# Substitutions in a nanobody against a DUF2789 protein

The target is a DUF2789 domain-containing protein from Pseudomonadota.

Target sequence: MEMHQHSMPDLFRQLGLDSSEESIRDFVNNHSGLVVGTALYEAFFWSPSQATFLKEAIEEDADWAEVVDQLDAMLRG

Starting nanobody, numbered sequentially along the chain: QVQLVETGGGLVQPGGSLRLSCTASGFAVEDQQMTWYRQAPGKQRELVAVISDEGDYTNYTDSVRGRFTISRDNTKNMVYLQMNSLKPEDTAVYYCNVFGGSSWGQGTQVTVSS

Computed backbone of the complex, before any changes:
């Protein structure tokens, strides 16, 4: 029973990415440090639709903002 | 099972060119955002290039921008990396993968040396 806001697997599914625990861990390991000096959504590896979603989530959607901020922190290493 | 096989690596002189190929099985590349990574000895795997699932968006890490081109052939279920103006710092094992994927192939060795 889900009683909380969006989870990290929910975010990965929304981004069109494999949302398994292993894939999320591998994603963070392989892309850690790539967002240094930029906003999360400005990283070169996002598609335009992924970047737009992340930007709007941070700026406009409290339901997604917490988990997106968590991903941001994980990728900055 | 997801499987990725990289080919086309080799030994080249600085300024040379190579075209890497990635043969995918277990999924359709046209449904996925695809990536190339590389790993030099003693270093962590580094993202090099991405291509969107629709193929209308590509991007590159700064060190290869203007020299490398990612592309794909959906009918052959393949992804390519054209590498021009190669430099010694491009020496690495190159891997393709689904963006966000955790299944890795053996890679293909690229060595740039005089």
């Amino acid at each position: 029973m889900e009683m909380h806001q969006h989870s990290m697997p929910d975010l990965f599914r929304q981004l069109g990415l494999d949302s398994s625990e292993e894939s999320i861990r591998d994603f963070v390991n392989n892309h850690s440090g790539l967002v240094v000096g930029t906003a999360l959504y400005e990283a070169f590896f996002w598609s335009p639709s992924q970047a737009t979603f992340l930007k709007e989530a941070i700026e406009e959607d409290a339901d997604w903002a917490e988990v997106v901020d968590q991903l941001d922190a994980m990728l900055r290493g | 099972q997801v499987q990725l096989v990289e080919t086309g690596g080799g030994l080249v002189q600085p300024g040379g060119s190579l075209r890497l190929s990635c043969t995918a099985s277990g999924f359709a590349v046209e449904d996925q955002q695809m990536t190339w990574y590389r790993q030099a000895p003693g270093k962590q795997r580094e993202l090099v290039a991405v291509i969107s699932d629709e193929g209308d968006y590509t991007n590159y890490t700064d060190s290869v921008r203007g020299r490398f081109t990612i592309s794909r052939d959906n009918t052959k279920n393949m992804v390519y990396l054209q590498m021009n103006s190669l430099k010694p710092e491009d020496t690495a094992v190159y891997y393709c993968n689904v963006f966000g994927g955790s299944s890795w192939g053996q890679g293909t060795q690229v060595t740039v040396s005089s």

All structures and binding outcomes here are computed, not measured.

## 1. V50Y and G100Y

Together, V50Y in CDR2 and G100Y in CDR3 are predicted to diminish binding sharply. In the starting design, V50 rests against target F45, while G100 grazes target D18, S23 and F27. The mutant cannot be placed reliably on the target. Crowding by either tyrosine is plausible, but their effects cannot be separated. The starting design remains the running best.

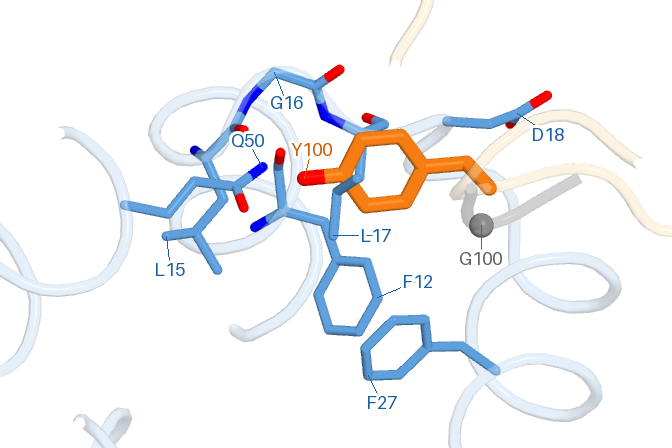
G100Y, overlaid on the earlier pose near target L17, D18 and F27, with the old side chain gray, the new one orange and target residues blue. The close-ups each come from a single predicted structure, whose polar contacts are dashed; the description keeps to bonds found in a majority of the models.

## 2. Y57F and G100I

Predicted binding is reduced when Y57F in CDR2 accompanies G100I. F57 still lies against target S47 and P48 but, lacking a hydroxyl, gives up hydrogen bonds to the target backbone at F44 and W46. I100 presses against target F12, L17, D18, S23 and F27. Elsewhere, binder Q33 loses its bond to target Q50, and binder V50 leaves target F45, suggesting that the interface shifts.

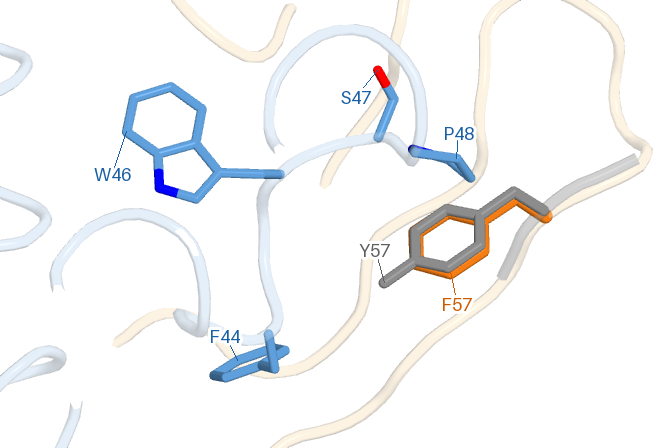
Y57F beside target F44, W46, S47 and P48.

## 3. G100A

G100A alone is predicted to destabilize the complex. The alanine meets target L17 and F27, and its backbone forms a hydrogen bond with target S23. These added contacts do not explain the loss. Perhaps CDR3 needs the close approach or backbone flexibility that glycine allows.

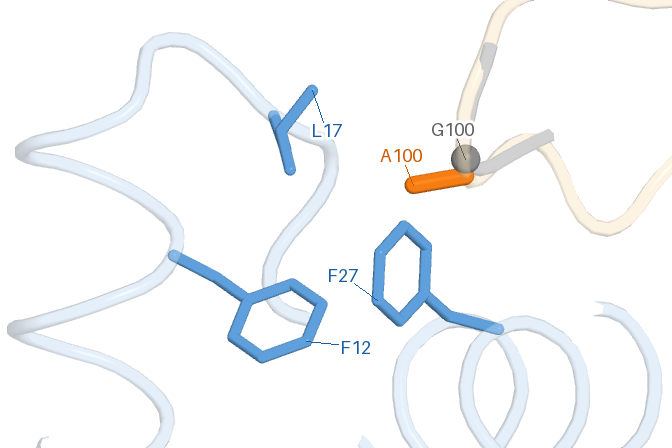
G100A near target F12, L17 and F27.

## 4. G100L

With G100L, predicted binding is greatly reduced. The light contacts of glycine give way to a model with no dependable binding orientation. Leucine should suit the hydrophobic target residues L17 and F27, so the likelier difficulty is space or loop shape.

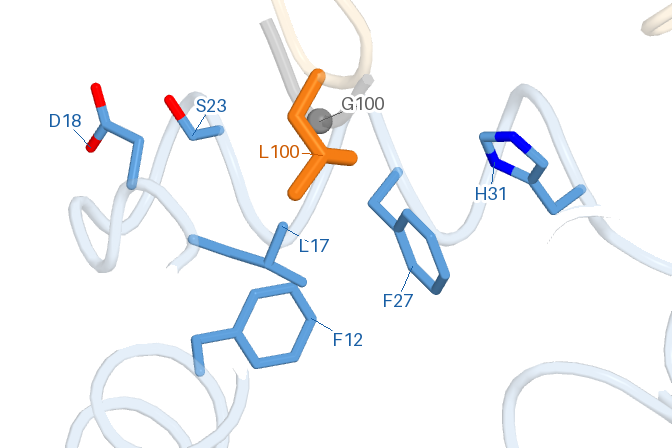
G100L among target L17, D18, S23 and F27.

## 5. F99Y and G101T

The CDR3 pair F99Y and G101T is predicted to destabilize the complex severely. In the running best, F99 nestles among target L17, F27, H31, F45 and W46, whereas G101 makes no lasting contact. A hydroxyl may be unwelcome in this largely aromatic patch, but the mutant's placement is uncertain and the threonine could also contribute.

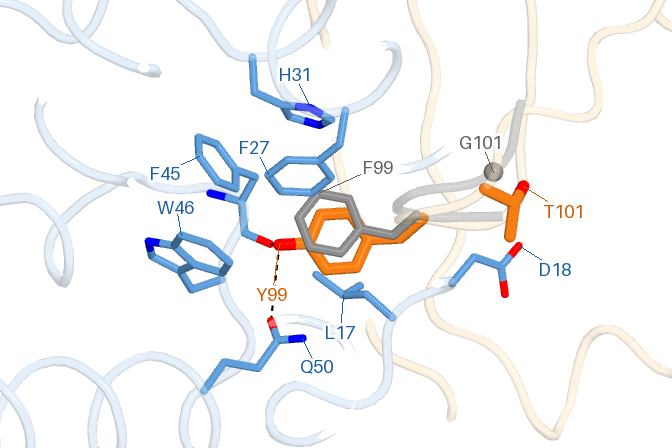
F99Y and G101T with target L17, D18, F27, H31, F45 and W46.

## 6. Y57W

Y57W is predicted to boost binding. Tryptophan gives up the tyrosine's hydrogen bonds to the target backbone, but lies against target W46 as well as S47 and P48. Binder V50 meanwhile loses its close contact with target F45. The broader ring appears to cover this surface well enough to outweigh those losses, and the mutant becomes the running best.

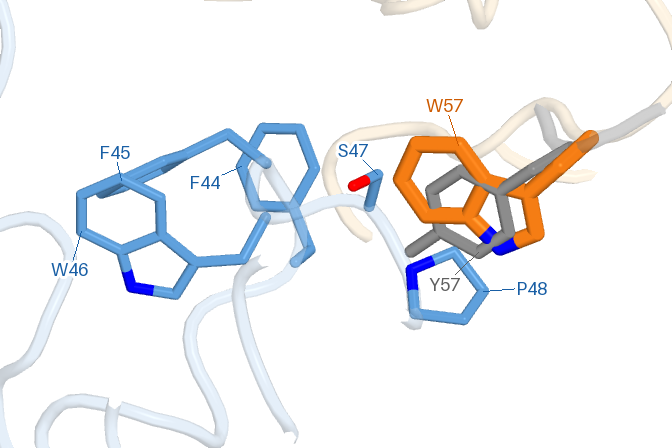
Y57W alongside the target stretch from F44 to P48.

## 7. G55E and G101L

Adding G55E in CDR2 and G101L in CDR3 improves predicted binding. Position 55 has no persistent target contact before or after. G101 only brushes target D26, whereas L101 settles against target D18; binder L47 also loses contact with target L34. The leucine's added surface is the more visible explanation, although neither substitution is tested alone. Both join W57 in the running best.

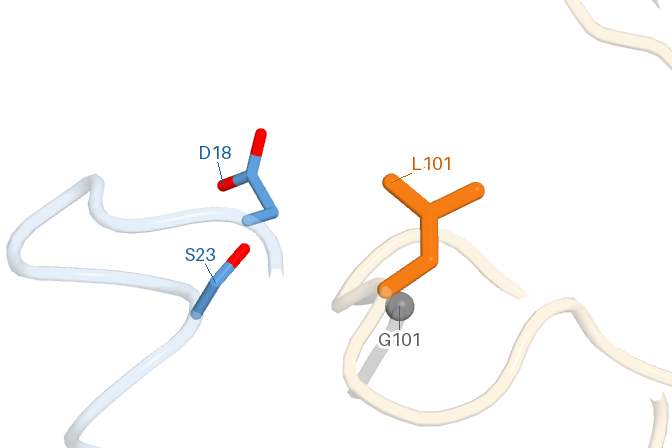
G101L near target D18 and S23.

## 8. N59H

N59H in CDR2 is predicted to diminish binding greatly. N59 lies against target F44 and forms a hydrogen bond with its backbone, while the histidine mutant has no trustworthy modelled arrangement. A bulkier ring probably cannot reproduce the bonding geometry of the small amide.

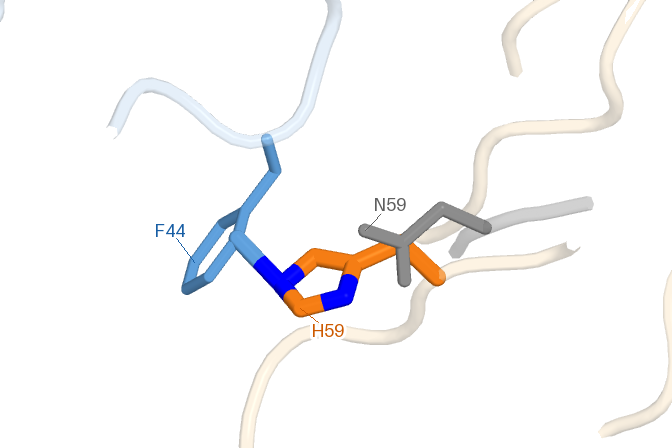
N59H beside target F44.

## 9. F99Y

On its own, F99Y strongly reduces predicted binding. Y99 keeps target L17, F27 and F45 and gains a hydrogen bond to the F45 backbone, but loses target H31 and W46. Accommodating the hydroxyl seems to shift the ring, so that a new hydrogen bond comes at the cost of a better fit.

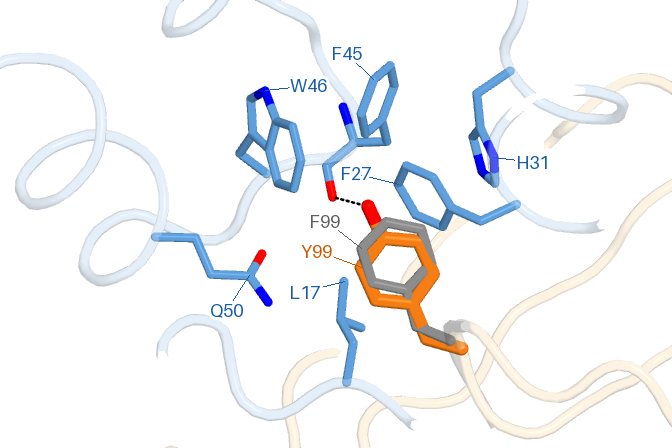
F99Y among target L17, F27, H31, F45 and W46.

## 10. E54N and G100L

Combining E54N in CDR2 with G100L is predicted to destabilize the complex markedly. N54 lacks the hydrogen bond that E54 makes to target S49. L100 contacts target F12, L17, D18 and F27, but its neighbors let go: binder L101 leaves target D18, and binder S102 and W104 lose hydrogen bonds to target S23 and D26, respectively. Given mutant 4, the leucine may suffice to explain this, leaving the cost of E54N unknown.

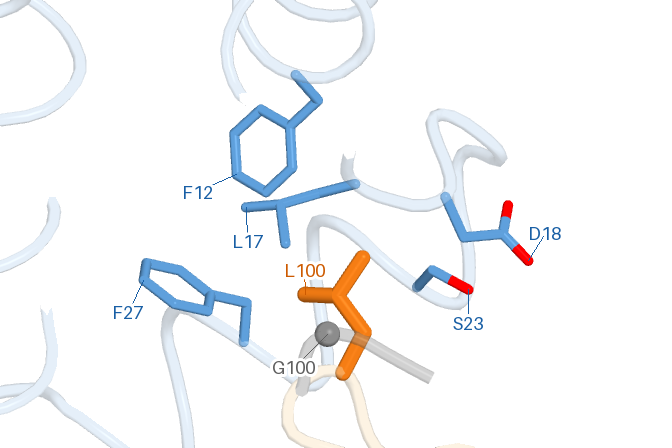
G100L with target F12, L17, D18, S23 and F27.

## 11. Q33L and F99M

Predicted binding falls steeply with Q33L in CDR1 and F99M. L33 touches target S47 but cannot replace the glutamine's hydrogen bonds to target Q50 and the F45 backbone. M99 retains target L17, F27 and F45 while losing H31 and W46. Binder L47 regains target L34, evidently without compensating. Either substitution, or both, could be responsible.

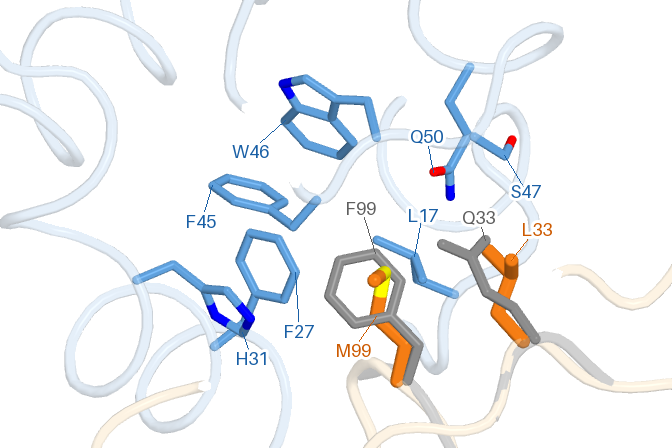
Q33L and F99M near target F27, F45, W46, S47 and Q50.

## 12. F99I

F99I is predicted to diminish binding. Within the target patch that phenylalanine spans, isoleucine reaches only F27 and F45, although binder L47 again picks up target L34. Hydrophobicity alone seems insufficient, since a short, branched side chain lacks the reach of a flat ring.

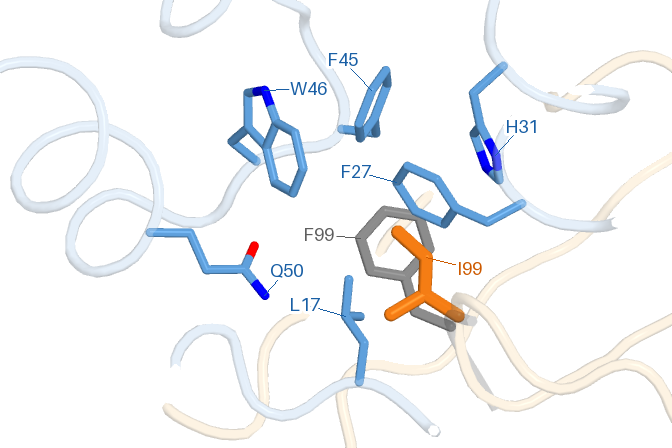
F99I with target L17, F27, H31, F45 and W46.

## 13. G100S

G100S brings a large reduction in predicted binding. Serine contacts target L17 and F27 and bonds to the backbone of target D18, but binder L101 loses its hold on that aspartate. Even a small polar side chain appears to disturb the way CDR3 sits.

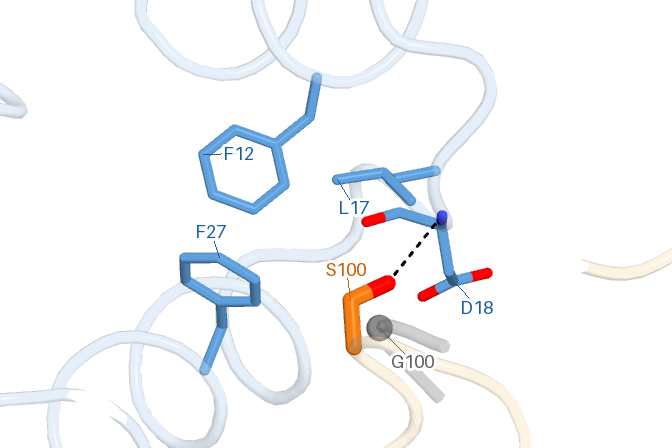
G100S near target F12, L17, D18 and F27.

## 14. V50I and G100E

The mutant carrying V50I and G100E is predicted to form a much less stable complex. I50 meets target F45 more fully than valine does. E100 touches target L17 and bonds to the backbone of target D18, but brings its negative charge close to that aspartate. Binder Q33 loses its bond to target F45, and binder Y37 and F99 lose packing against target H31 and W46, respectively. Repulsion may compound the cost of replacing glycine, while the effect of V50I is unresolved.

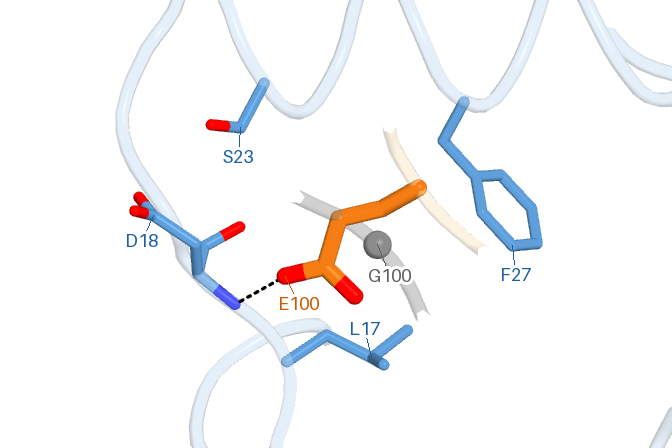
G100E beside target L17, D18, S23 and F27.

## 15. S52K and W57P

S52K and W57P, both in CDR2, are predicted to diminish binding severely. In the running best, S52 skims target S47 and W57 covers target W46, S47 and P48. The mutant yields no reliable docking. Proline removes the broad ring and constrains the backbone, and lysine adds bulk and charge, so either might disrupt the loop's fit.

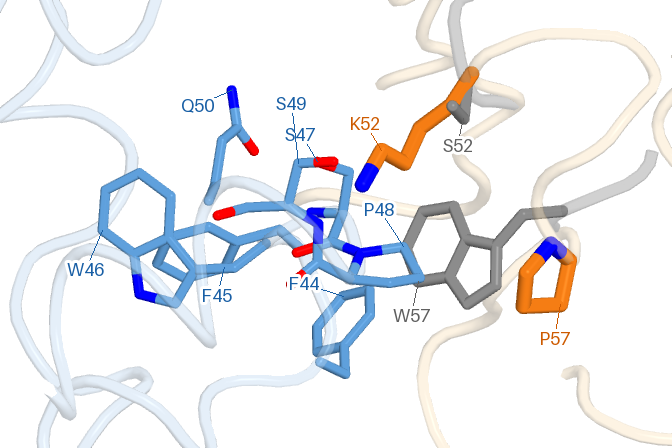
S52K and W57P, overlaid on the earlier pose beside target F44 through Q50.

## 16. F99N

Predicted binding is greatly reduced by F99N. Asparagine only grazes target L17, F27 and H31 and no longer reaches F45 or W46. Binder S102 also switches its hydrogen bond from target S23 to E22. A small polar amide probably leaves the hydrophobic patch poorly covered.

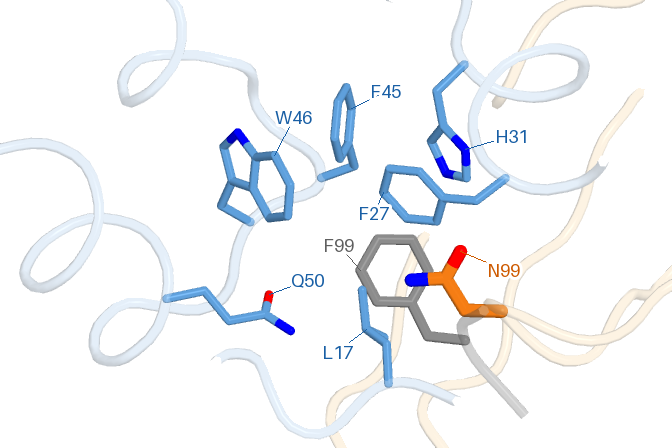
F99N among target L17, F27, H31, F45 and W46.

## 17. Q33T

Q33T is predicted to destabilize the complex. Glutamine bonds to target Q50 and the F45 backbone, whereas threonine makes no sustained contact. Threonine can form hydrogen bonds too, but is probably too short to reach these partners.

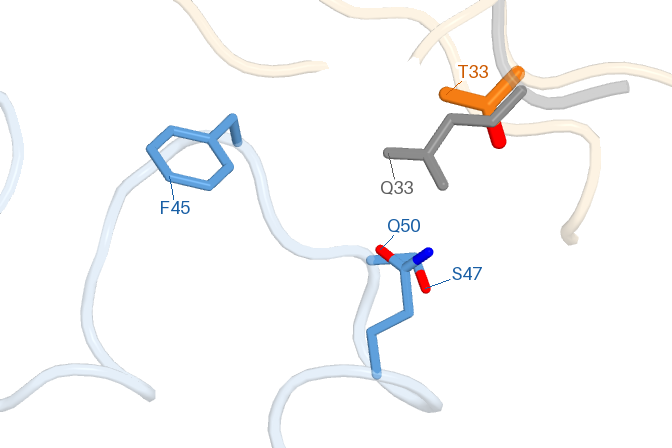
Q33T near target F45, S47 and Q50.

## 18. L101Q and S102Q

With L101Q and S102Q in CDR3, predicted binding is reduced. Q101 merely brushes target D18 and D26, where leucine rests firmly against D18. Q102 stays against target E22, S23 and D26 but lacks the serine's hydrogen bond to S23. Either loss could account for the result.

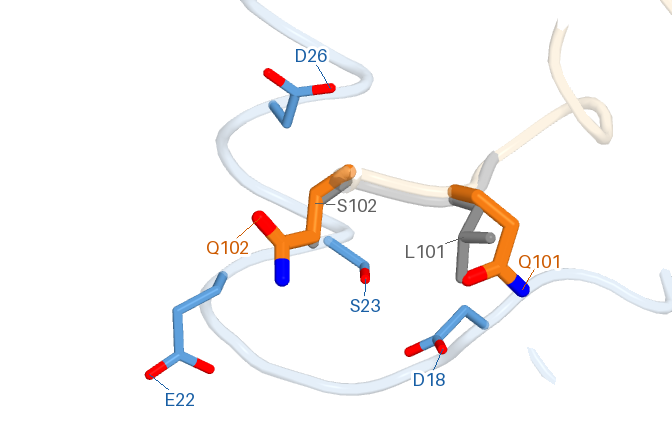
L101Q and S102Q with target D18, E22, S23 and D26.

## What the predictions favor

The best design overall is mutant 7, which carries G55E, Y57W and G101L. Its predicted binding is greatly improved over the start, and its interface is modelled with confidence.

Final sequence: QVQLVETGGGLVQPGGSLRLSCTASGFAVEDQQMTWYRQAPGKQRELVAVISDEEDWTNYTDSVRGRFTISRDNTKNMVYLQMNSLKPEDTAVYYCNVFGLSSWGQGTQVTVSS

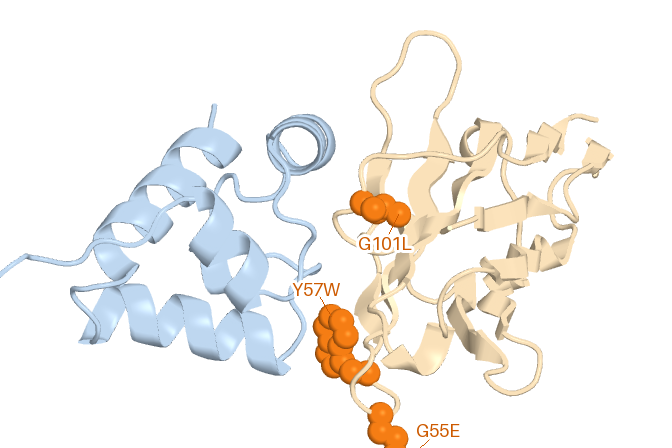
The final complex, with the target pale blue, the binder pale orange and side chains that differ from the start as orange spheres.

In CDR3, the predictions favor phenylalanine at binder position 99, spanning target L17, F27, H31, F45 and W46, followed by glycine at 100. Leucine at 101 against target D18 and serine at 102 bonded to target S23 also fit, although these positions change only in paired substitutions.

Along the target stretch from F44 to Q50, the predictions favor a broad aromatic ring at binder position 57, the long amide of glutamine at 33 and the compact amide of asparagine at 59. Binder E54 adds a hydrogen bond to target S49, while E55 has no evident role. The binder framework supplies untested contacts: Y37 with target H31, L47 with F44 and F45, T61 with F44, and W104 with D26.

The predictions argue against replacing G100, adding a hydroxyl to F99 or removing its ring, shortening Q33, and putting histidine at 59. As F99Y and G100S illustrate, a new hydrogen bond need not improve predicted binding when existing packing is lost with it.